# Side-chain substitutions in a minibinder against SecB

The target is the bacterial preprotein translocase subunit SecB, a chaperone that keeps proteins unfolded ahead of export. The starting binder is a helical minibinder of 92 residues.

Target sequence: MENSGFQFNGFLIKKTKIEIDNTENLNLSIKFKPSGTLNKNKTTFKLVLDVIITEKTSKLNIQVQSEGVFTYRNLTEEKLNQFLYLNAPAILFPYIRSYITSLTALSGISPVILPTLNLSSLKDDLKNNVTIIE

Starting binder sequence: SEFYKAFEELQKTVEEHAKEGKLNQEEKMIAQEIVDLIFKAFSLDFSEKELERIYKKIDKLRKRLKKRVKKGDFEILDKKFIKLVKIVKKLQ

Folding the sequences together gives this model.
Amino acid sequence: MENSGFQFNGFLIKKTKIEIDNTENLNLSIKFKPSGTLNKNKTTFKLVLDVIITEKTSKLNIQVQSEGVFTYRNLTEEKLNQFLYLNAPAILFPYIRSYITSLTALSGISPVILPTLNLSSLKDDLKNNVTIIE
Amino acid sequence: SEFYKAFEELQKTVEEHAKEGKLNQEEKMIAQEIVDLIFKAFSLDFSEKELERIYKKIDKLRKRLKKRVKKGDFEILDKKFIKLVKIVKKLQ
């Protein structure tokens, strides 16, 4: 791929919630809620990735809503779909992982490090939650 | 494609090494940063100067990982790092 025509224009953490009651023997559950908006006239994709971390006995609750902005040019429909639904979340996710690791470490608890994304599963979820505007 | 298959294999190997105790948490984070940088170089439209900086950072992180991880365990990962970097450079 000599020229991807795909740019990451930055990200924003739109909402962060962290509530800590107890730090012993954490049993965490992590959910990812991807969605997005594809503007074909502006060739811009806005990816929203909501990360929700809960603990079985409510010892820890974290919610982070992030937004990544991507632009593209000169892509076939096939390559565009691959970049939007696979590459974009894979590009945004490490920033969110780093944010949550730092957030938890700076909160005085053992850092919570997000697991590796299952790219195939997330692709399907995202594809079903993208709004296309022209 | 050749890149995505090799990438999935590398990511799986990092997770397996971590699960098997061959990487501690800090070493897994270093390995994962290398993985993330390779994918970034593959996916995004970077200038030649920006790509040089990315490749230099990958090399620096590989050296750090080499110092910390058992030689055989490191070499399994590093072969996959190198393979993917070669694929990315070939496409540029």
């Amino acid at each position: 791929m000599e020229n991807s025509g795909f740019q990451f224009n930055g990200f924003l953490i739109k909402k962060t919630k962290i509530e800590i009651d107890n730090t012993e023997n954490l049993n965490l559950s992590i959910k990812f809620k991807p969605s997005g908006t594809l503007n074909k006239n502006k060739t811009t994709f806005k990816l929203v990735l909501d990360v929700i971390i809960t603990e079985k006995t409510s010892k820890l609750n974290i919610q982070v809503q992030s937004e990544g902005v991507f632009t593209y040019r000169n892509l076939t429909e096939e390559k565009l779909n691959q970049f939007l639904y696979l590459n974009a979340p894979a590009i945004l996710f490490p920033y969110i992982r780093s944010y949550i690791t730092s957030l938890t470490a700076l909160s005085g608890i053992s850092p919570v490090i997000l697991p590796t994304l299952n790219l195939s599963s997330l692709k399907d979820d995202l594809k079903n939650n993208v709004t296309i505007i022209e | 494609s050749e890149f995505y298959k090799a990438f999935e294999e590398l990511q799986k190997t990092v997770e397996e090494h971590a699960k098997e105790g061959k990487l501690n948490q800090e070493e897994k984070m270093i390995a994962q940063e290398i993985v993330d940088l390779i994918f970034k170089a593959f996916s995004l439209d970077f200038s030649e100067k920006e790509l040089e900086r990315i490749y230099k950072k990958i090399d620096k992180l590989r050296k750090r990982l080499k110092k910390r991880v058992k030689k055989g365990d490191f070499e399994i990962l590093d072969k996959k790092f190198i393979k993917l970097v070669k694929i990315v450079k070939k496409l540029q």

The site on the target spans helical residues from Q82 to R97, a strand around F6, nearby R73, and the stretch from P111 to S120. All structures and binding effects described here are predicted by computation, and none has been measured. Substitutions are always in the binder, and each design is made from, and compared with, the running best.

## 1. Q32L

Q32, in the binder's second helix, lies against target R97. Replacing it with leucine increases predicted affinity by a large margin. L32 keeps that contact, and binder E15 gains a hydrogen bond to the backbone of target T116. Leucine probably suits the hydrocarbon portion of the arginine better than a polar amide does. This design becomes the running best.

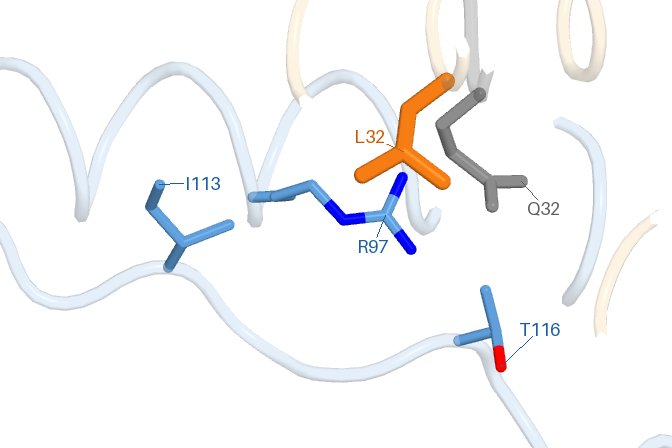
Q32L with target R97, I113 and T116; in the close-ups, the old side chain is gray, the new one orange and target residues blue. Only one of the repeated predictions is pictured each time, with dashes for its possible hydrogen bonds; a bond that most other predictions lack is treated as absent in the text.

## 2. Q25R

Earlier in the same helix, Q25 touches target I113. Arginine here leaves predicted affinity essentially unchanged. R25 reaches target P111 as well as I113, but the added reach brings no evident benefit, and Q25 stays.

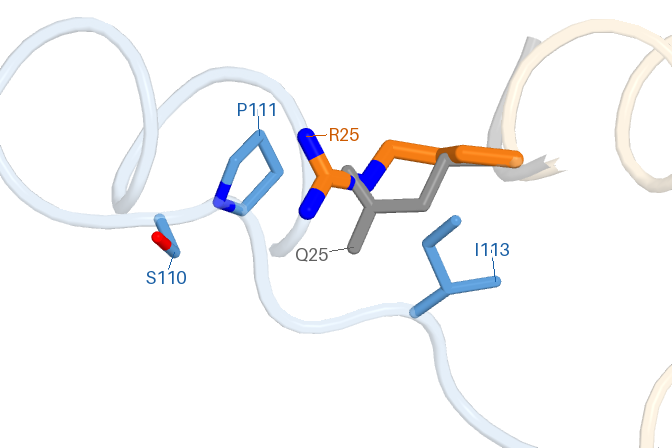
Q25R beside target S110, P111 and I113.

## 3. S47N

S47 is a binder loop residue with no lasting target contact. The asparagine design comes out level in the prediction. N47 also stays clear of the target, and although binder D45 gains a hydrogen bond to target N3, the substitution is not kept.

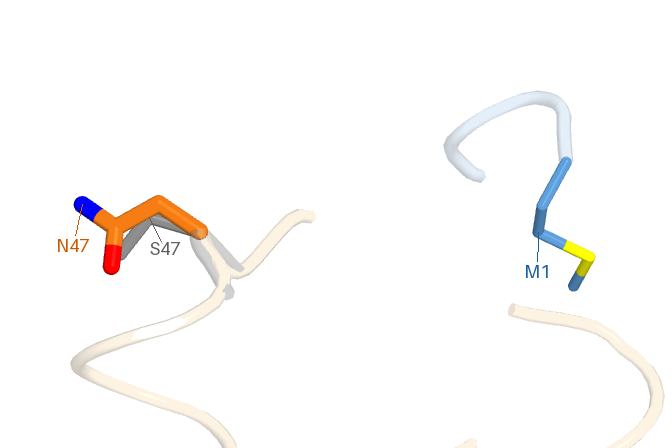
S47N with target M1.

## 4. L32D

Aspartate replaces the leucine that rests against target R97. Predicted affinity decreases. D32 touches R97 without forming a salt bridge, and binder E15 loses its bond to the target T116 backbone. Both polar residues tried here trail leucine, suggesting that the position favors a nonpolar surface despite the neighboring positive charge.

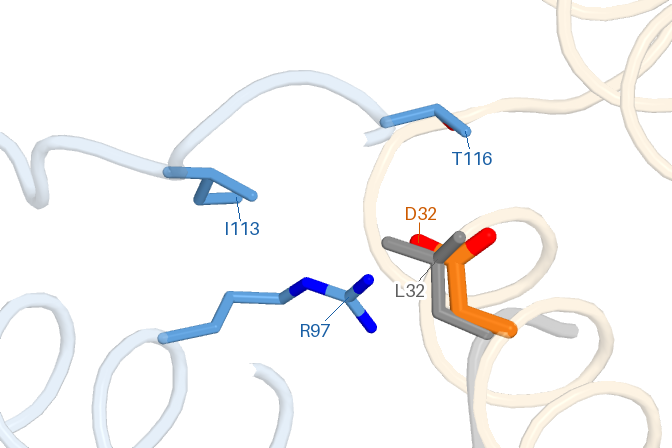
L32D near target R97, I113 and T116.

## 5. E15A

E15, in the binder's first helix, contacts target P115 and T116 and hydrogen-bonds to T116, including its backbone. With alanine, the design comes out behind in the prediction. A15 only grazes T116. Binder Q11 gains a hydrogen bond to the target L117 backbone, but this apparently cannot replace the glutamate's hold on the loop.

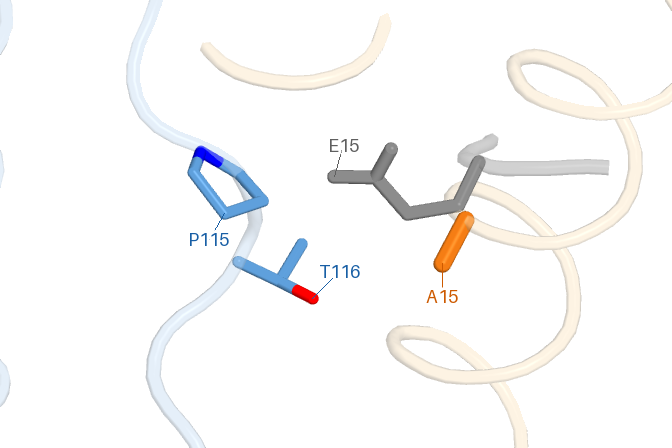
E15A next to target P115 and T116.

## 6. F39M

F39, in the second helix, sits against target N87, A90 and I91. Methionine in its place increases predicted affinity. M39 touches the same residues, while the surrounding contacts rearrange. Binder Y4 now leans on target N87, and binder E8 and Q11 hydrogen-bond to target S120 and the L117 backbone, respectively. Hydrogen bonds from binder Y4 to target Q82, and from binder S43 and D45 to target S4, disappear.

The flexible methionine may fill this space while letting the first helix settle more favorably. The running best now carries Q32L and F39M.

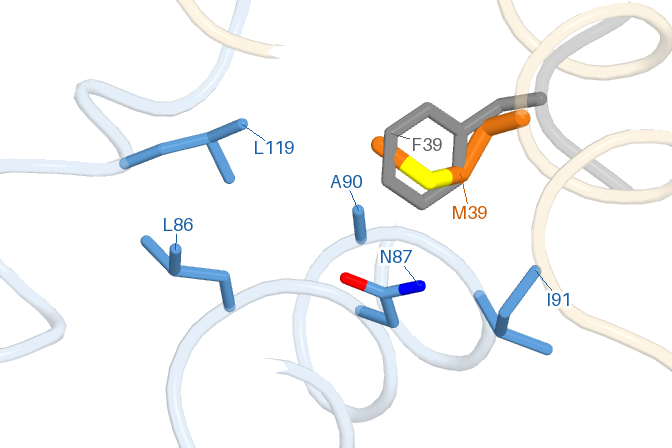
F39M among target L86, N87, A90, I91 and L119.

## 7. F7Y

F7, in the first helix, contacts target L119. Adding a hydroxyl to make tyrosine has no appreciable effect on predicted affinity. Y7 preserves the contact; binder M29 gains one with target R97, while binder Q11 loses its bond to target L117. Either ring seems adequate, and F7 is retained.

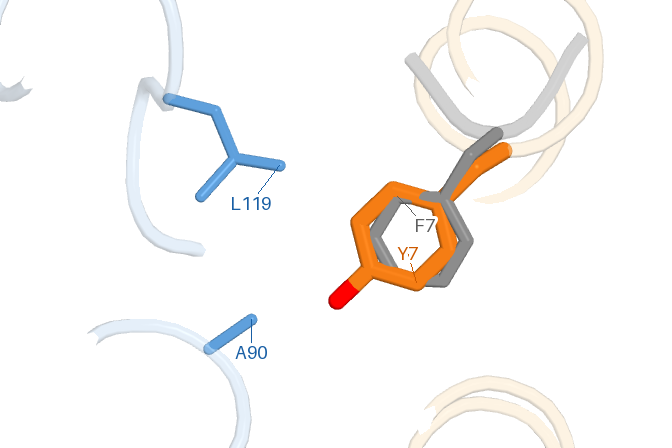
F7Y with target A90 and L119.

## 8. M39L

Leucine takes the place of M39, which spans target N87, A90 and I91. The design falls far behind in the prediction. L39 reaches only A90, and binder K40 loses its contact with target I91. Hydrophobicity alone seems insufficient, as the shorter, branched side chain covers less of the patch.

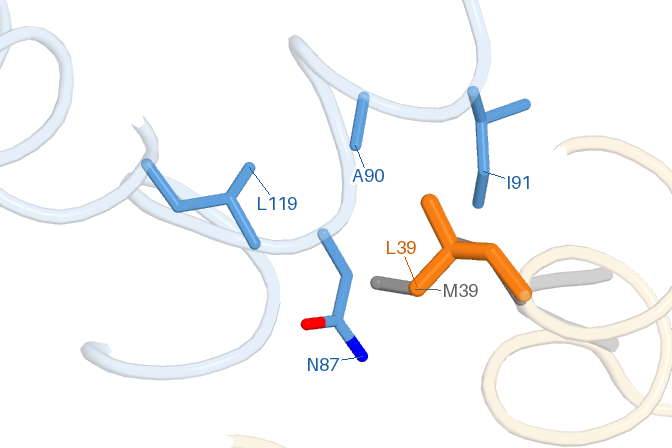
M39L with target N87, A90, I91 and L119.

## 9. Y4I

Near the start of the first helix, Y4 touches target Q82, L86 and N87 and hydrogen-bonds to N87. Predicted affinity decreases with isoleucine. I4 retains only L86, and the binder also loses the Q11 bond to target L117 and the M39 contact with target N87, although its bonds to target S4 return. Tyrosine's broad ring and hydroxyl probably both help on this partly polar surface.

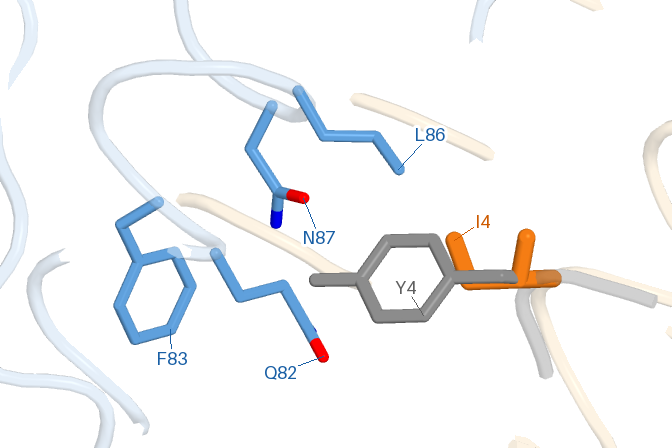
Y4I facing target Q82, F83, L86 and N87.

## 10. Q25M

Q25, the binder residue beside target I113, is changed to methionine. The prediction puts this design on a par with the running best, so it is not adopted. M25 keeps the same contact. With amide, charged and nonpolar side chains performing alike, the position appears tolerant.

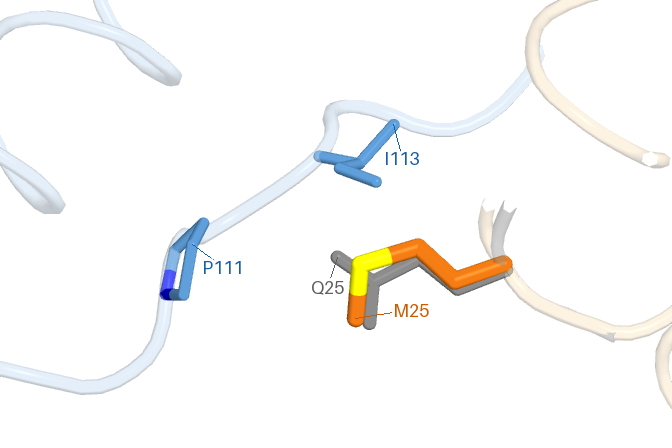
Q25M alongside target P111 and I113.

## 11. D45P

D45, in the loop after the second helix, touches target G5, forms a backbone-to-backbone hydrogen bond with target F6 and makes a salt bridge with target R73. The proline design comes out behind in the prediction. P45 contacts only target Q7, and binder L44 loses touch with F6. Proline has neither a backbone NH nor a negative charge, which likely explains why both polar interactions vanish.

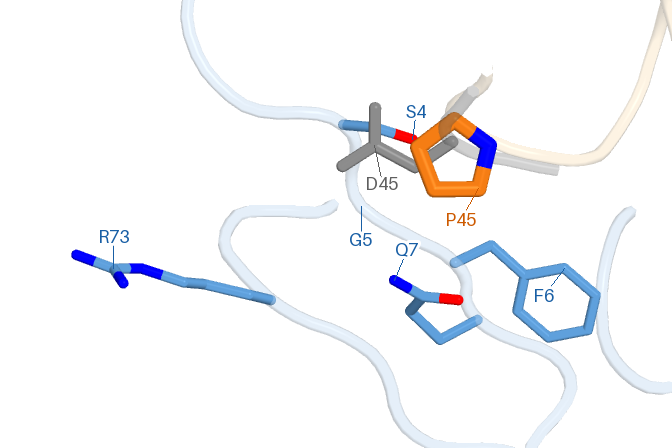
D45P with target S4, G5, F6, Q7 and R73.

## 12. I30V

I30 belongs to the second helix but makes no consistent contact with the target. Shortening it to valine leaves predicted affinity about where it was. V30 is likewise outside the interface, and the running best stands.

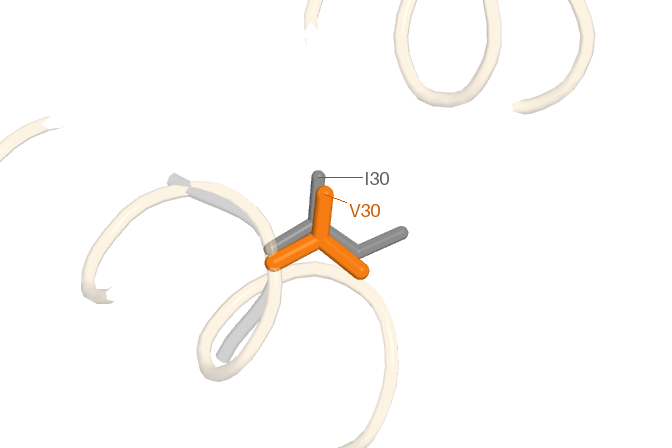
I30V, with no target residue close enough to be drawn.

## 13. E20D

E20, in the first helix, has no persistent partner on the target. Aspartate comes out neither ahead nor behind in the prediction. D20 keeps the charge and finds no partner either, so a neutral result is unsurprising. E20 remains.

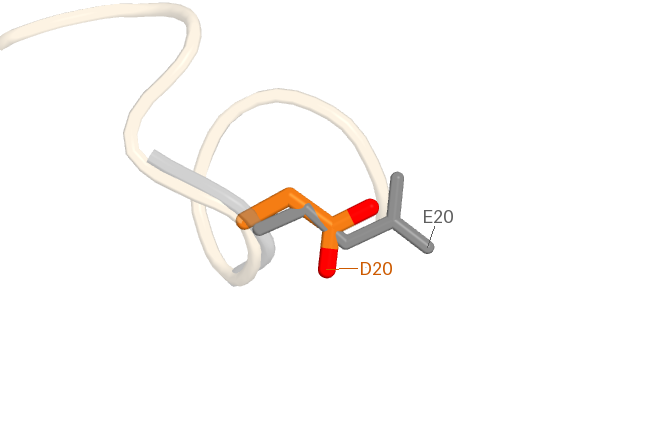
E20D, too far from the target for any of its residues to appear.

## 14. E8M

E8, in the first helix, hydrogen-bonds to target S120, including its backbone. Predicted affinity holds steady with methionine. M8 gives up those bonds and lies against target L119, so nonpolar contact may be compensating for the polar loss. The substitution is not carried forward.

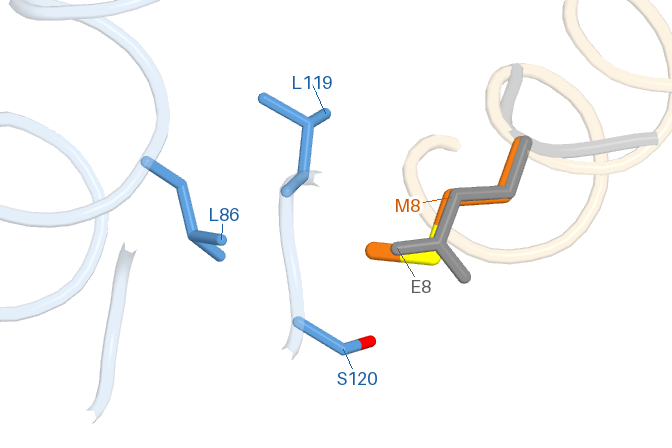
E8M near target L86, L119 and S120.

## 15. S43V

At the end of the second helix, S43 contacts target N87 and I91 and hydrogen-bonds to N87. Valine causes a large decrease in predicted affinity. V43 keeps both contacts and adds target F6, but the hydrogen bond is gone. Binder Y4 and M39 lose their close contact with N87, and binder L44 loses target Q7, though Y4 regains its bond to target Q82. A branched side chain without a hydroxyl probably crowds this spot and disturbs its neighbors.

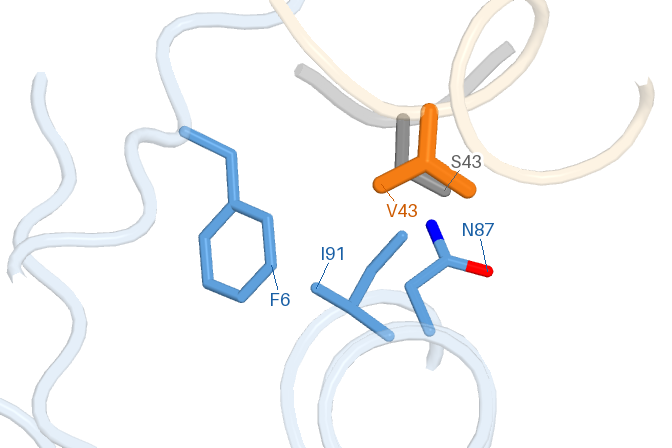
S43V with target F6, N87 and I91.

## 16. E8K

Lysine reverses the charge of E8, the binder's hydrogen-bonding partner for target S120. This design comes out behind in the prediction. K8 still bonds to S120, but no longer to its backbone. Because methionine is tolerated without either bond, that loss cannot be the whole explanation. Lysine lacks methionine's compensating contact with target L119, and its positive charge may also be unfavorable.

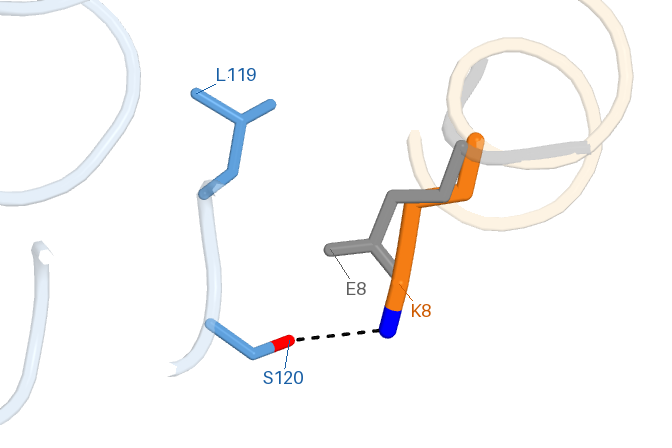
E8K beside target L119 and S120.

## 17. M39Y

Tyrosine is substituted for M39, which covers target N87, A90 and I91. Predicted affinity decreases sharply. Y39 keeps these contacts and even hydrogen-bonds to N87. However, the first-helix contacts that arrived with methionine, to target N87, S120 and L117, are lost, and binder Y4 again bonds to target Q82. The resemblance to the phenylalanine design suggests that a rigid ring here hinders the seating of the first helix.

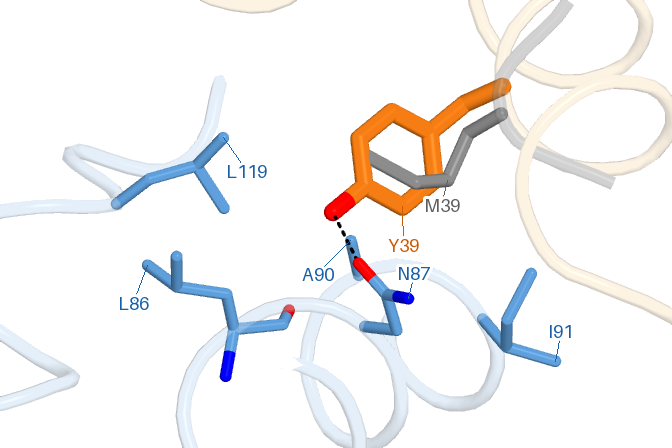
M39Y among target L86, N87, A90, I91 and L119.

## 18. F42L

F42, in the second helix, rests against target N87. With leucine, the design ends up far behind in the prediction. L42 makes a backbone hydrogen bond with N87, and the binder shifts on the target. Binder Y4 leaves target Q82 and N87 and, along with binder F3, contacts target L119. The phenylalanine ring may help hold the binder in its orientation.

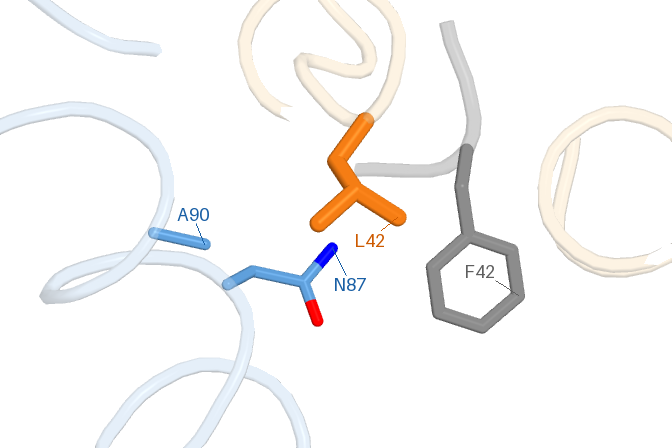
F42L with target N87 and A90.

## The resulting binder and what SecB favors

The best design overall carries Q32L and F39M. It comes out far ahead of the starting binder in the prediction, and its interface is modelled with confidence.

Final binder sequence: SEFYKAFEELQKTVEEHAKEGKLNQEEKMIALEIVDLIMKAFSLDFSEKELERIYKKIDKLRKRLKKRVKKGDFEILDKKFIKLVKIVKKLQ

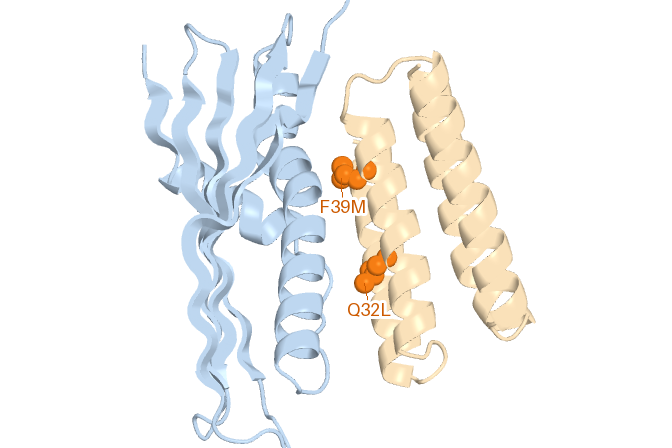
The final complex, with the target pale blue, the binder pale orange and the side chains that differ from the start shown as orange spheres.

Around target N87, A90 and I91, the predictions favor a close fit: flexible methionine at binder position 39, an aromatic ring at 42, a small hydroxyl-bearing residue at 43 and tyrosine at 4. Beside target R97, they favor nonpolar leucine at binder position 32. On the flanks, they favor binder E15 for hydrogen bonding to target T116, and binder D45 for pairing with the target F6 backbone and R73. Binder D36, K40 and L44 also contact the target in the model, but were not varied.

The predictions argue against leucine or aromatic rings at binder position 39, leucine at 42, valine at 43, isoleucine at 4, glutamine or aspartate at 32, alanine at 15, proline at 45 and lysine at 8. Position 8 accepts glutamate or methionine, and positions 7, 20, 25, 30 and 47 tolerate the substitutions tried. An added contact or hydrogen bond does not by itself raise predicted affinity, particularly when it displaces the interactions around it.